Nanobody substitutions against a Pseudomonadota DUF6265 domain-containing protein

Target (possibly one domain of the protein): MGLAGWIIAMALQAGALPSLPAPPSLPCWIEGRWVSEEAEGKWTEENWTGCRAQTMLGTGRGGRADAVTSYEFMRIARNENGDLMFYGSPFGNPAAAFRAVRAGPAEVVFVNPNHTYPQRIRYWMEDGMLLAEASMIDGSKPQAWRYKRVAVK

Starting nanobody (VHH): EVQLLESGGGEVQPGGSLRLSCAASGFTSSDPSMSWYRQAPGKQREWVSTIIFKDFTYYAESVKGRFTISRDNAKNTLYLQMSSLRAEDTAVYYCAKRVTDSSGGKITAEFYWGQGTLVTVKP

In silico complex, binder last:
């Protein structure tokens, strides 16, 4: 039976087939401590761990002057199907889950079209600044933040 | 300088089809999405469909399964293929684009609208 030898050789000569789309990569570029400029005493910040075991952990908080007025626990990880997911837990409430529709080297977009608000979460980089936005699916009713990276000691 | 120009409207019988187009120009910074809205006489403008990038499409429940949104990035054109049209679909259809500006330490966004194209589905 010589077919196995020929089949193996022909399979090794199979040319470059069109590649399947790569799965979205974790947005490891979000890692760090990020602070907004304060305006009229209002401030916002996010803190993100680096990528480890296909997971990033994050926190967000906002406040006015000396009072914290909001906080959120966040997680970017893969679900059981390998989808890249964002989980947001404002005030520690049960998480809302958002699936990535894009993950590139400087941008990631997560969506949940069945959520009341937000339905879309976008993170991207411009000039070393981290930008974040929550909105409806069409981009309406936006809330957005612009952050500078703070050096970690 | 953002300009949006819809075309392809007209009169059609119930169950018929139309394809709307929106030529877009003049934007330099953009949200990754484009949308269709419609406004029937005497009613509020309502969302119809959104496409994010090239491949992620979303529809209002009233049009799901009958309308298909698409875009051609080379031509900078948004499309809405409408089929199984009903009298309730009679409206002026608007293409919409959000343009964001993150300069100056704040993020701002404005929606731009075309002039609209009328679709009439005969009773």
């Amino acid at each position: 039976m010589g077919l196995a030898g020929w089949i193996i050789a022909m399979a090794l000569q199979a040319g470059a087939l069109p590649s399947l789309p790569a799965p979205p990569s974790l947005p490891c570029w979000i890692e760090g401590r990020w602070v907004s400029e304060e305006a009229e005493g209002k401030w916002t910040e996010e803190n993100w761990t680096g990528c480890r075991a296909q997971t990033m952990l994050g926190t967000g908080r906002g406040g006015r002057a000396d009072a914290v007025t909001s906080y959120e626990f966040m997680r970017i990880a893969r679900n059981e199907n390998g989808d890249l997911m964002f989980y947001g837990s404002p005030f520690g409430n049960p998480a809302a889950a958002f699936r990535a529709v894009r993950a590139g080297p400087a941008e990631v977009v997560f969506v949940n079209p069945n959520h009341t608000y937000p339905q879309r979460i976008r993170y991207w980089m411009e000039d070393g600044m981290l930008l974040a936005e929550a909105s409806m699916i069409d981009g309406s009713k936006p809330q957005a933040w612009r952050y500078k990276r703070v050096a970690v000691k | 300088e953002v300009q949006l120009l819809e075309s392809g409207g007209g009169e059609v019988q119930p169950g018929g089809s139309l394809r709307l187009s929106c030529a877009a120009s003049g934007f330099t910074s953009s949200d990754p999405s484009m949308s269709w809205y419609r406004q029937a006489p005497g009613k509020q403008r309502e969302w119809v469909s959104t496409i994010i990038f090239k491949d992620f499409t979303y529809y209002a429940e009233s049009v799901k399964g009958r309308f298909t949104i698409s875009r051609d990035n080379a031509k900078n054109t948004l499309y809405l293929q409408m089929s199984s049209l009903r009298a309730e679909d009679t409206a002026v259809y608007y293409c919409a684009k959000r343009v964001t500006d993150s300069s100056g330490g704040k993020i701002t966004a404005e929606f731009y609208w075309g002039q609209g194209t009328l679709v009439t589905v005969k009773p």

The target site consists mostly of strands, where nonpolar residues such as Val101, Val109 and Leu131 lie among charged ones such as Arg120, Glu126 and Glu133. Loop residues, including Ile137 to Ser140 and Pro142, complete it. All structures and binding outcomes here are computed predictions and have not been measured.

Residues are numbered sequentially along each chain, without an antibody numbering scheme. Each round alters the template, meaning the best nanobody so far, and is judged against it. The starting template has no reliably modelled binding mode.

1. Asp31→Ser, in CDR1, is disfavored by the calculation. It removes a negative charge, but neither version docks convincingly, so contacts cannot explain the result. Asp31 stays.

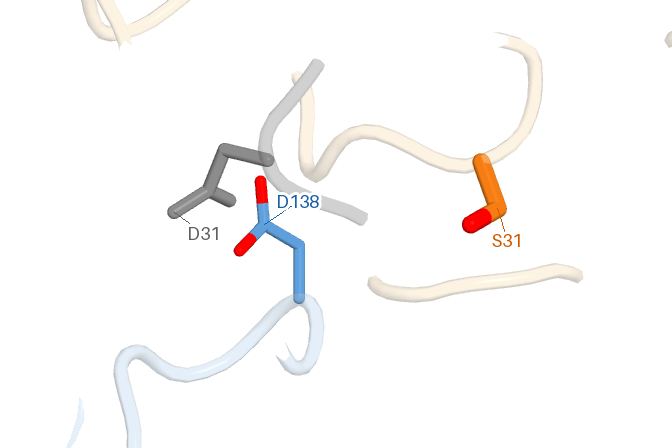
Asp31→Ser near target Asp138, with the old binder laid onto the new pose (old side chain gray, new one orange, target residues blue). These views use one predicted model apiece and draw its polar contacts as dashes; the text goes by what most predictions agree on, which may be fewer bonds.

2. Phe53→His, in CDR2, is predicted to impair binding and is dropped. The new ring is smaller and more polar, but with the nanobody's placement uncertain both before and after, no particular interaction can be blamed.

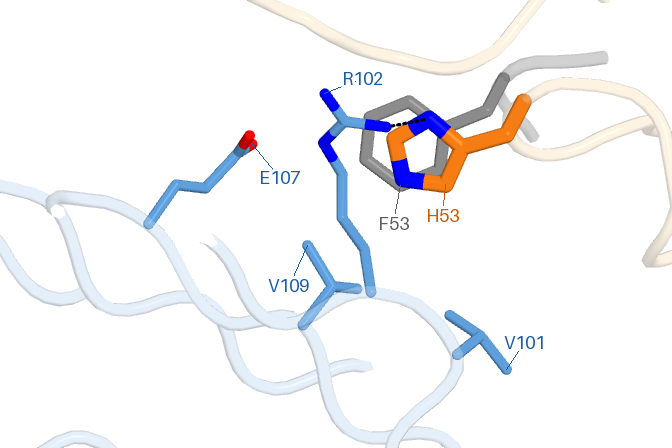
Phe53→His with target Val101, Arg102, Glu107 and Val109.

3. Phe56→Val, also in CDR2, is predicted to be beneficial and enters the template. The nanobody now takes up a well-defined position, with its Val56 resting against target Val101. A compact aliphatic group may fit here more easily than a phenyl ring, though there is no trustworthy earlier structure to compare.

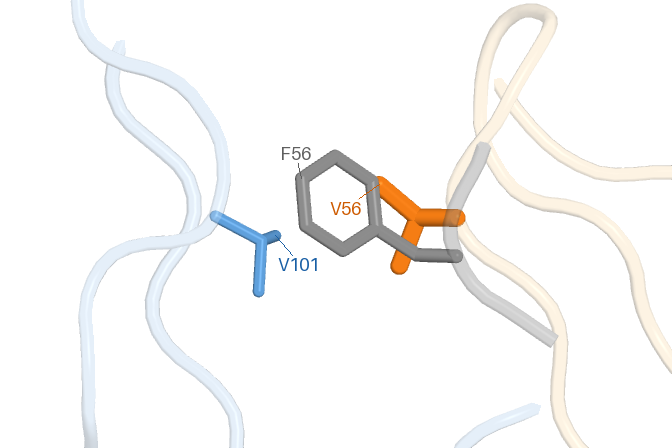
Phe56→Val beside target Val101.

4. Ser30→Glu in CDR1 and Phe53→Ile in CDR2 are together predicted to be severely damaging, and neither is kept. In the template, Ser30 grazes target Arg122 and Trp124, while Phe53 lies against target Arg102, Glu107 and Val109. The variant cannot be placed reliably. Losing the broad aromatic face is a plausible cause, but its effect cannot be separated from that of the added glutamate.

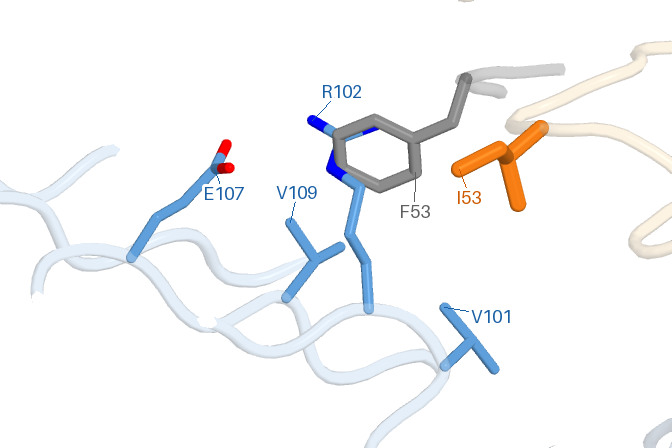
Phe53→Ile with target Val101, Arg102, Glu107 and Val109.

5. Ser35→Arg, in CDR1, is strongly disfavored by the calculation, so the serine remains. It makes only glancing contact with target Asp138, and with arginine the binding mode becomes uncertain. Pairing opposite charges looks attractive, but there may be too little room for so long a side chain.

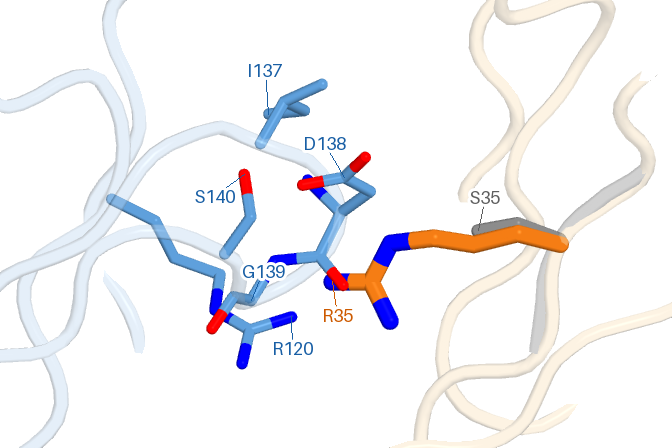
Ser35→Arg laid onto the earlier design's pose, with target Arg120 and Ile137 to Ser140.

6. Ser33→Thr, in CDR1, is predicted to improve binding and is carried forward. Threonine keeps the hydrogen bond to target Arg120 and adds packing against target Asp138, probably thanks to its extra methyl group. Nearby, binder Ile52 comes into contact with target Arg120. Binder Asp31 loses its salt bridge to that arginine but also escapes the like charge of target Glu133, so the gain may reflect several small shifts.

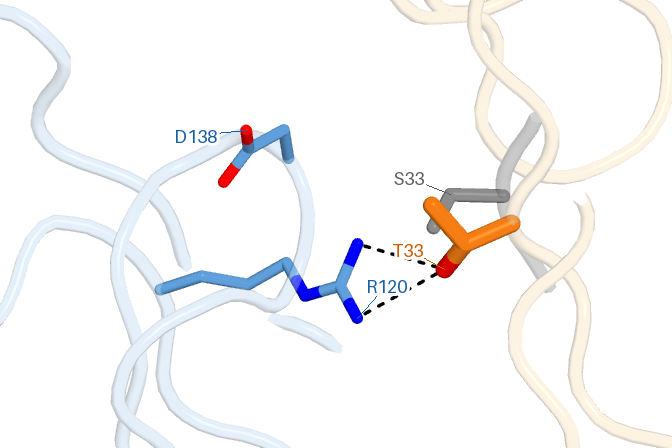
Ser33→Thr with target Arg120 and Asp138.

7. Pro32→Gln, in CDR1, is predicted to be highly deleterious and is discarded. The proline sits against target Arg122, whereas the glutamine variant has no dependable docked structure. Besides providing that contact, proline's rigid ring may hold the loop in a suitable shape.

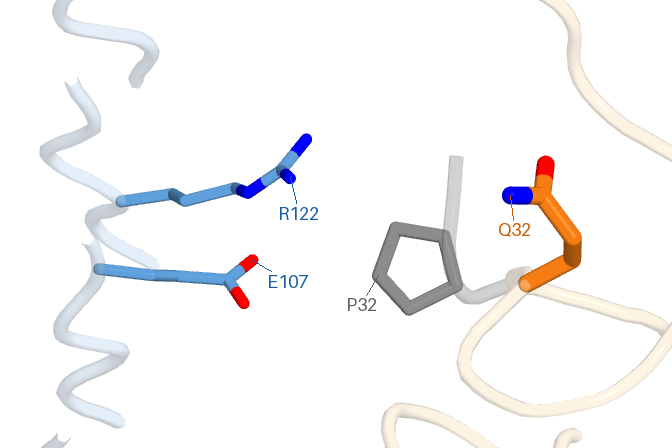
Pro32→Gln laid onto the earlier design's pose, with target Glu107 and Arg122.

8. Thr33→Tyr is predicted to impair binding greatly, and the template keeps Thr33. Threonine hydrogen-bonds to target Arg120 and nestles against target Asp138, while tyrosine leaves the complex poorly defined. Serine, threonine and tyrosine all carry a hydroxyl, so the likely problem is the ring's bulk and reach.

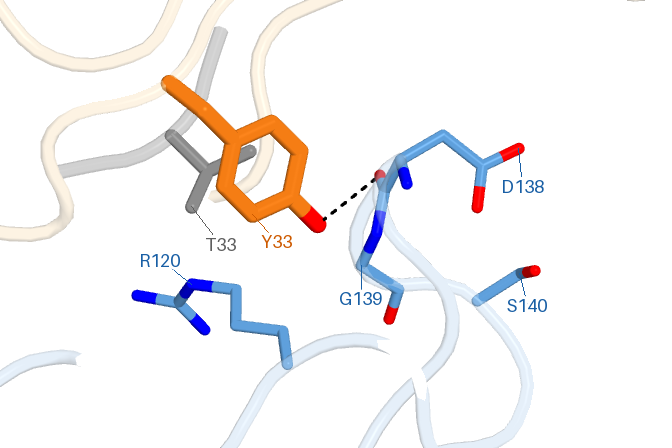
Thr33→Tyr with target Arg120, Asp138, Gly139 and Ser140.

9. Ile52→Tyr, in CDR2, is disfavored by the calculation and is not adopted. Isoleucine leans on target Arg120. Tyrosine retains that contact, reaches target Val109, and hydrogen-bonds to target Arg120 and the backbone of target Ile137. These richer contacts do not explain the loss, although accommodating the ring could carry a hidden cost.

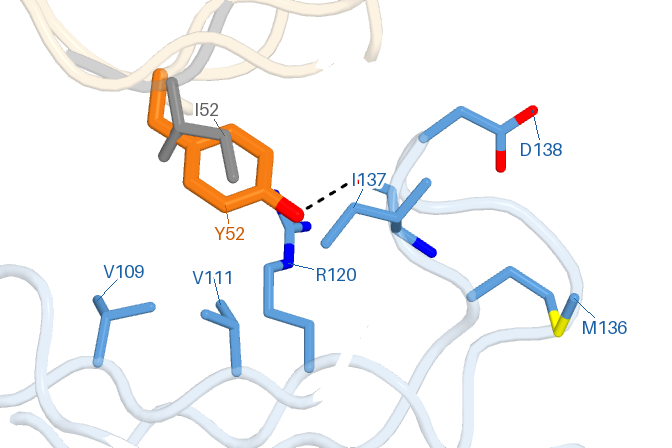
Ile52→Tyr with target Val109, Val111, Arg120 and Met136 to Asp138.

10. Ile107→Arg, in CDR3, is predicted to be deleterious, leaving the template unchanged. Isoleucine covers target Leu131, Ala144, Trp145 and Arg146. Arginine instead meets target Trp124 and Ala144 and forms a salt bridge with target Glu133, but it approaches the positive charge of target Arg122. Binder Ser102 also loses its hydrogen bond to target Glu126. The repulsion and lost contacts presumably outweigh the new ion pair.

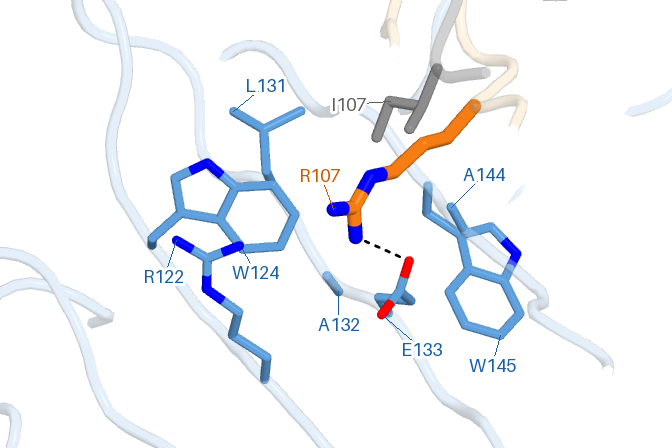
Ile107→Arg with target Arg122, Trp124, Leu131, Glu133, Ala144 and Trp145.

11. Ala109→Val, in CDR3, is predicted to be advantageous and joins the template. Both side chains contact target Pro142. With the partner unchanged, the simplest reading is that valine covers the nonpolar proline ring more fully.

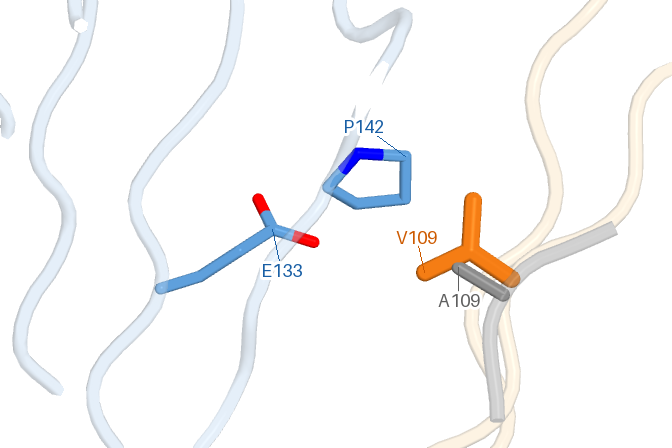
Ala109→Val with target Glu133 and Pro142.

12. Ser35→Phe is predicted to be very damaging and is rejected. Serine only brushes target Asp138, yet replacing it again leaves no credible binding mode. Since a charged and an aromatic replacement fare similarly, size is the likely common problem.

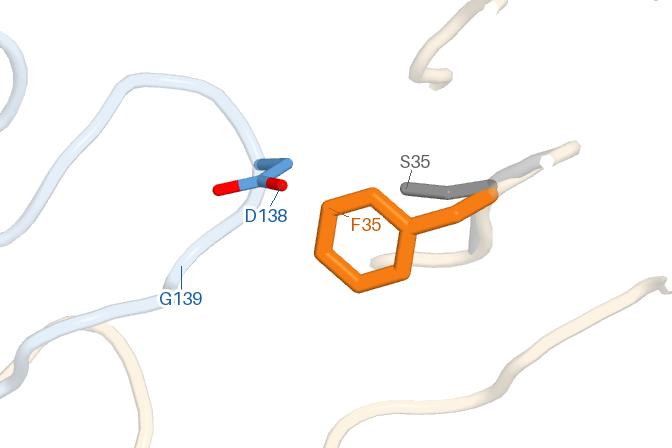
Ser35→Phe laid onto the earlier design's pose, with target Asp138 and Gly139.

13. Phe111→His, in CDR3, is heavily disfavored by the calculation, so Phe111 stays. The phenyl ring presses against target Gly139 and Ser140, which histidine hardly reaches. Binder Ser102 gains a backbone hydrogen bond to target Arg146, but this apparently cannot make up for poorer coverage of the target loop.

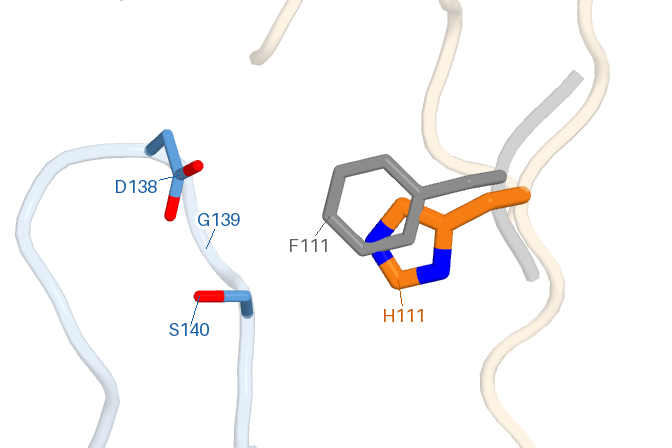
Phe111→His with target Asp138, Gly139 and Ser140.

14. Ile107→Val is predicted to be roughly neutral, and the template retains isoleucine. Ile107 at this stage contacts target Leu131, Ala144 and Trp145, of which the shorter valine keeps only Ala144. A backbone hydrogen bond appears between binder Ser102 and target Arg146, perhaps offsetting the reduced packing.

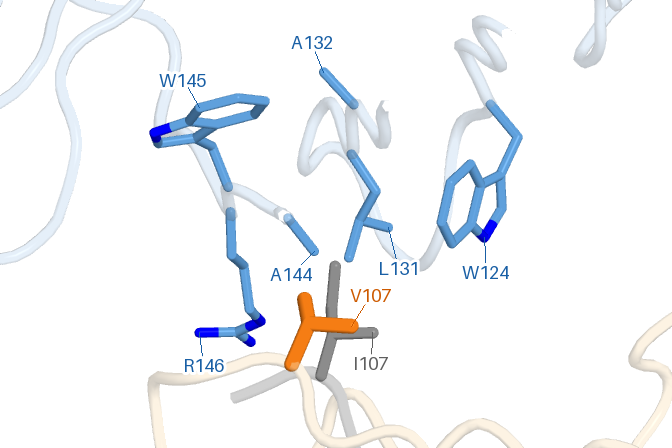
Ile107→Val with target Trp124, Leu131, Ala132 and Ala144 to Arg146.

15. Ser102→Thr and Gly105→Glu, both in CDR3, are jointly favored by the calculation and are kept. Thr102 preserves serine's hydrogen bond to target Glu126, adds packing against it, and makes a backbone hydrogen bond to target Arg146. Gly105 only skims target Glu37 and Arg146, whereas Glu105 forms a backbone hydrogen bond to that arginine, as binder Gly104 now does too. The loop seems better seated, but neither substitution can be credited alone.

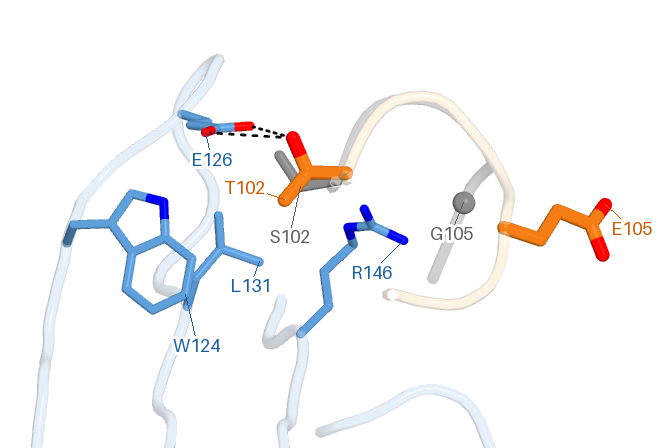
Ser102→Thr and Gly105→Glu with target Trp124, Glu126, Leu131 and Arg146.

The best design overall carries Ser33→Thr, Phe56→Val, Ser102→Thr, Gly105→Glu and Ala109→Val. It is predicted to bind far better than the start, and its interface is modelled with confidence.

Final nanobody: EVQLLESGGGEVQPGGSLRLSCAASGFTSSDPTMSWYRQAPGKQREWVSTIIFKDVTYYAESVKGRFTISRDNAKNTLYLQMSSLRAEDTAVYYCAKRVTDTSGEKITVEFYWGQGTLVTVKP

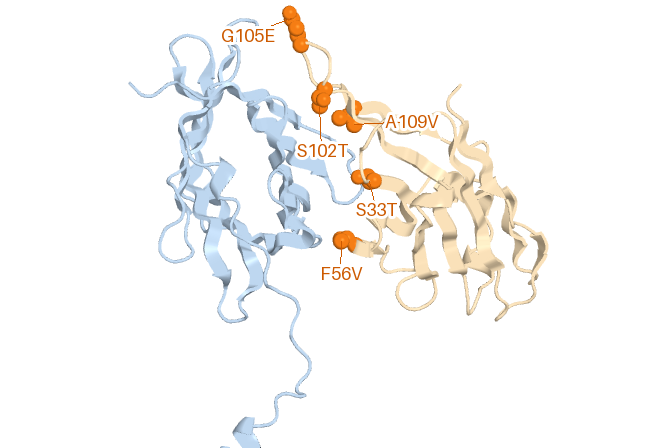
The whole final complex, with the target pale blue, the binder pale orange and side chains that differ from the start as orange spheres.

For this target, the predictions favor compact side chains around its Arg120 and Asp138: a small hydroxyl-bearing residue at binder position 33, preferably threonine, with serine at 35 and isoleucine at 52. Binder Tyr37, Trp47 and Thr50 also engage target Asp138, binder Tyr58 rests on target Val111, Pro113 and Ile137, and binder Arg98 forms a salt bridge with target Glu133, though no round tests these positions.

Elsewhere, the calculations prefer nonpolar groups matched to the local surface. On the binder, that means proline at 32, phenylalanine at 53 and 111, valine at 56 and 109, and isoleucine or valine at 107. They also favor binder Thr102 and Glu105 as a pair, with CDR3 hydrogen-bonded to target Glu126 and Arg146.

The predictions argue against large side chains at binder positions 33 and 35, tyrosine at 52, glutamine at 32, histidine at 53 or 111, and arginine at 107. An extra hydrogen bond or salt bridge is not enough here to make a substitution favorable in the model.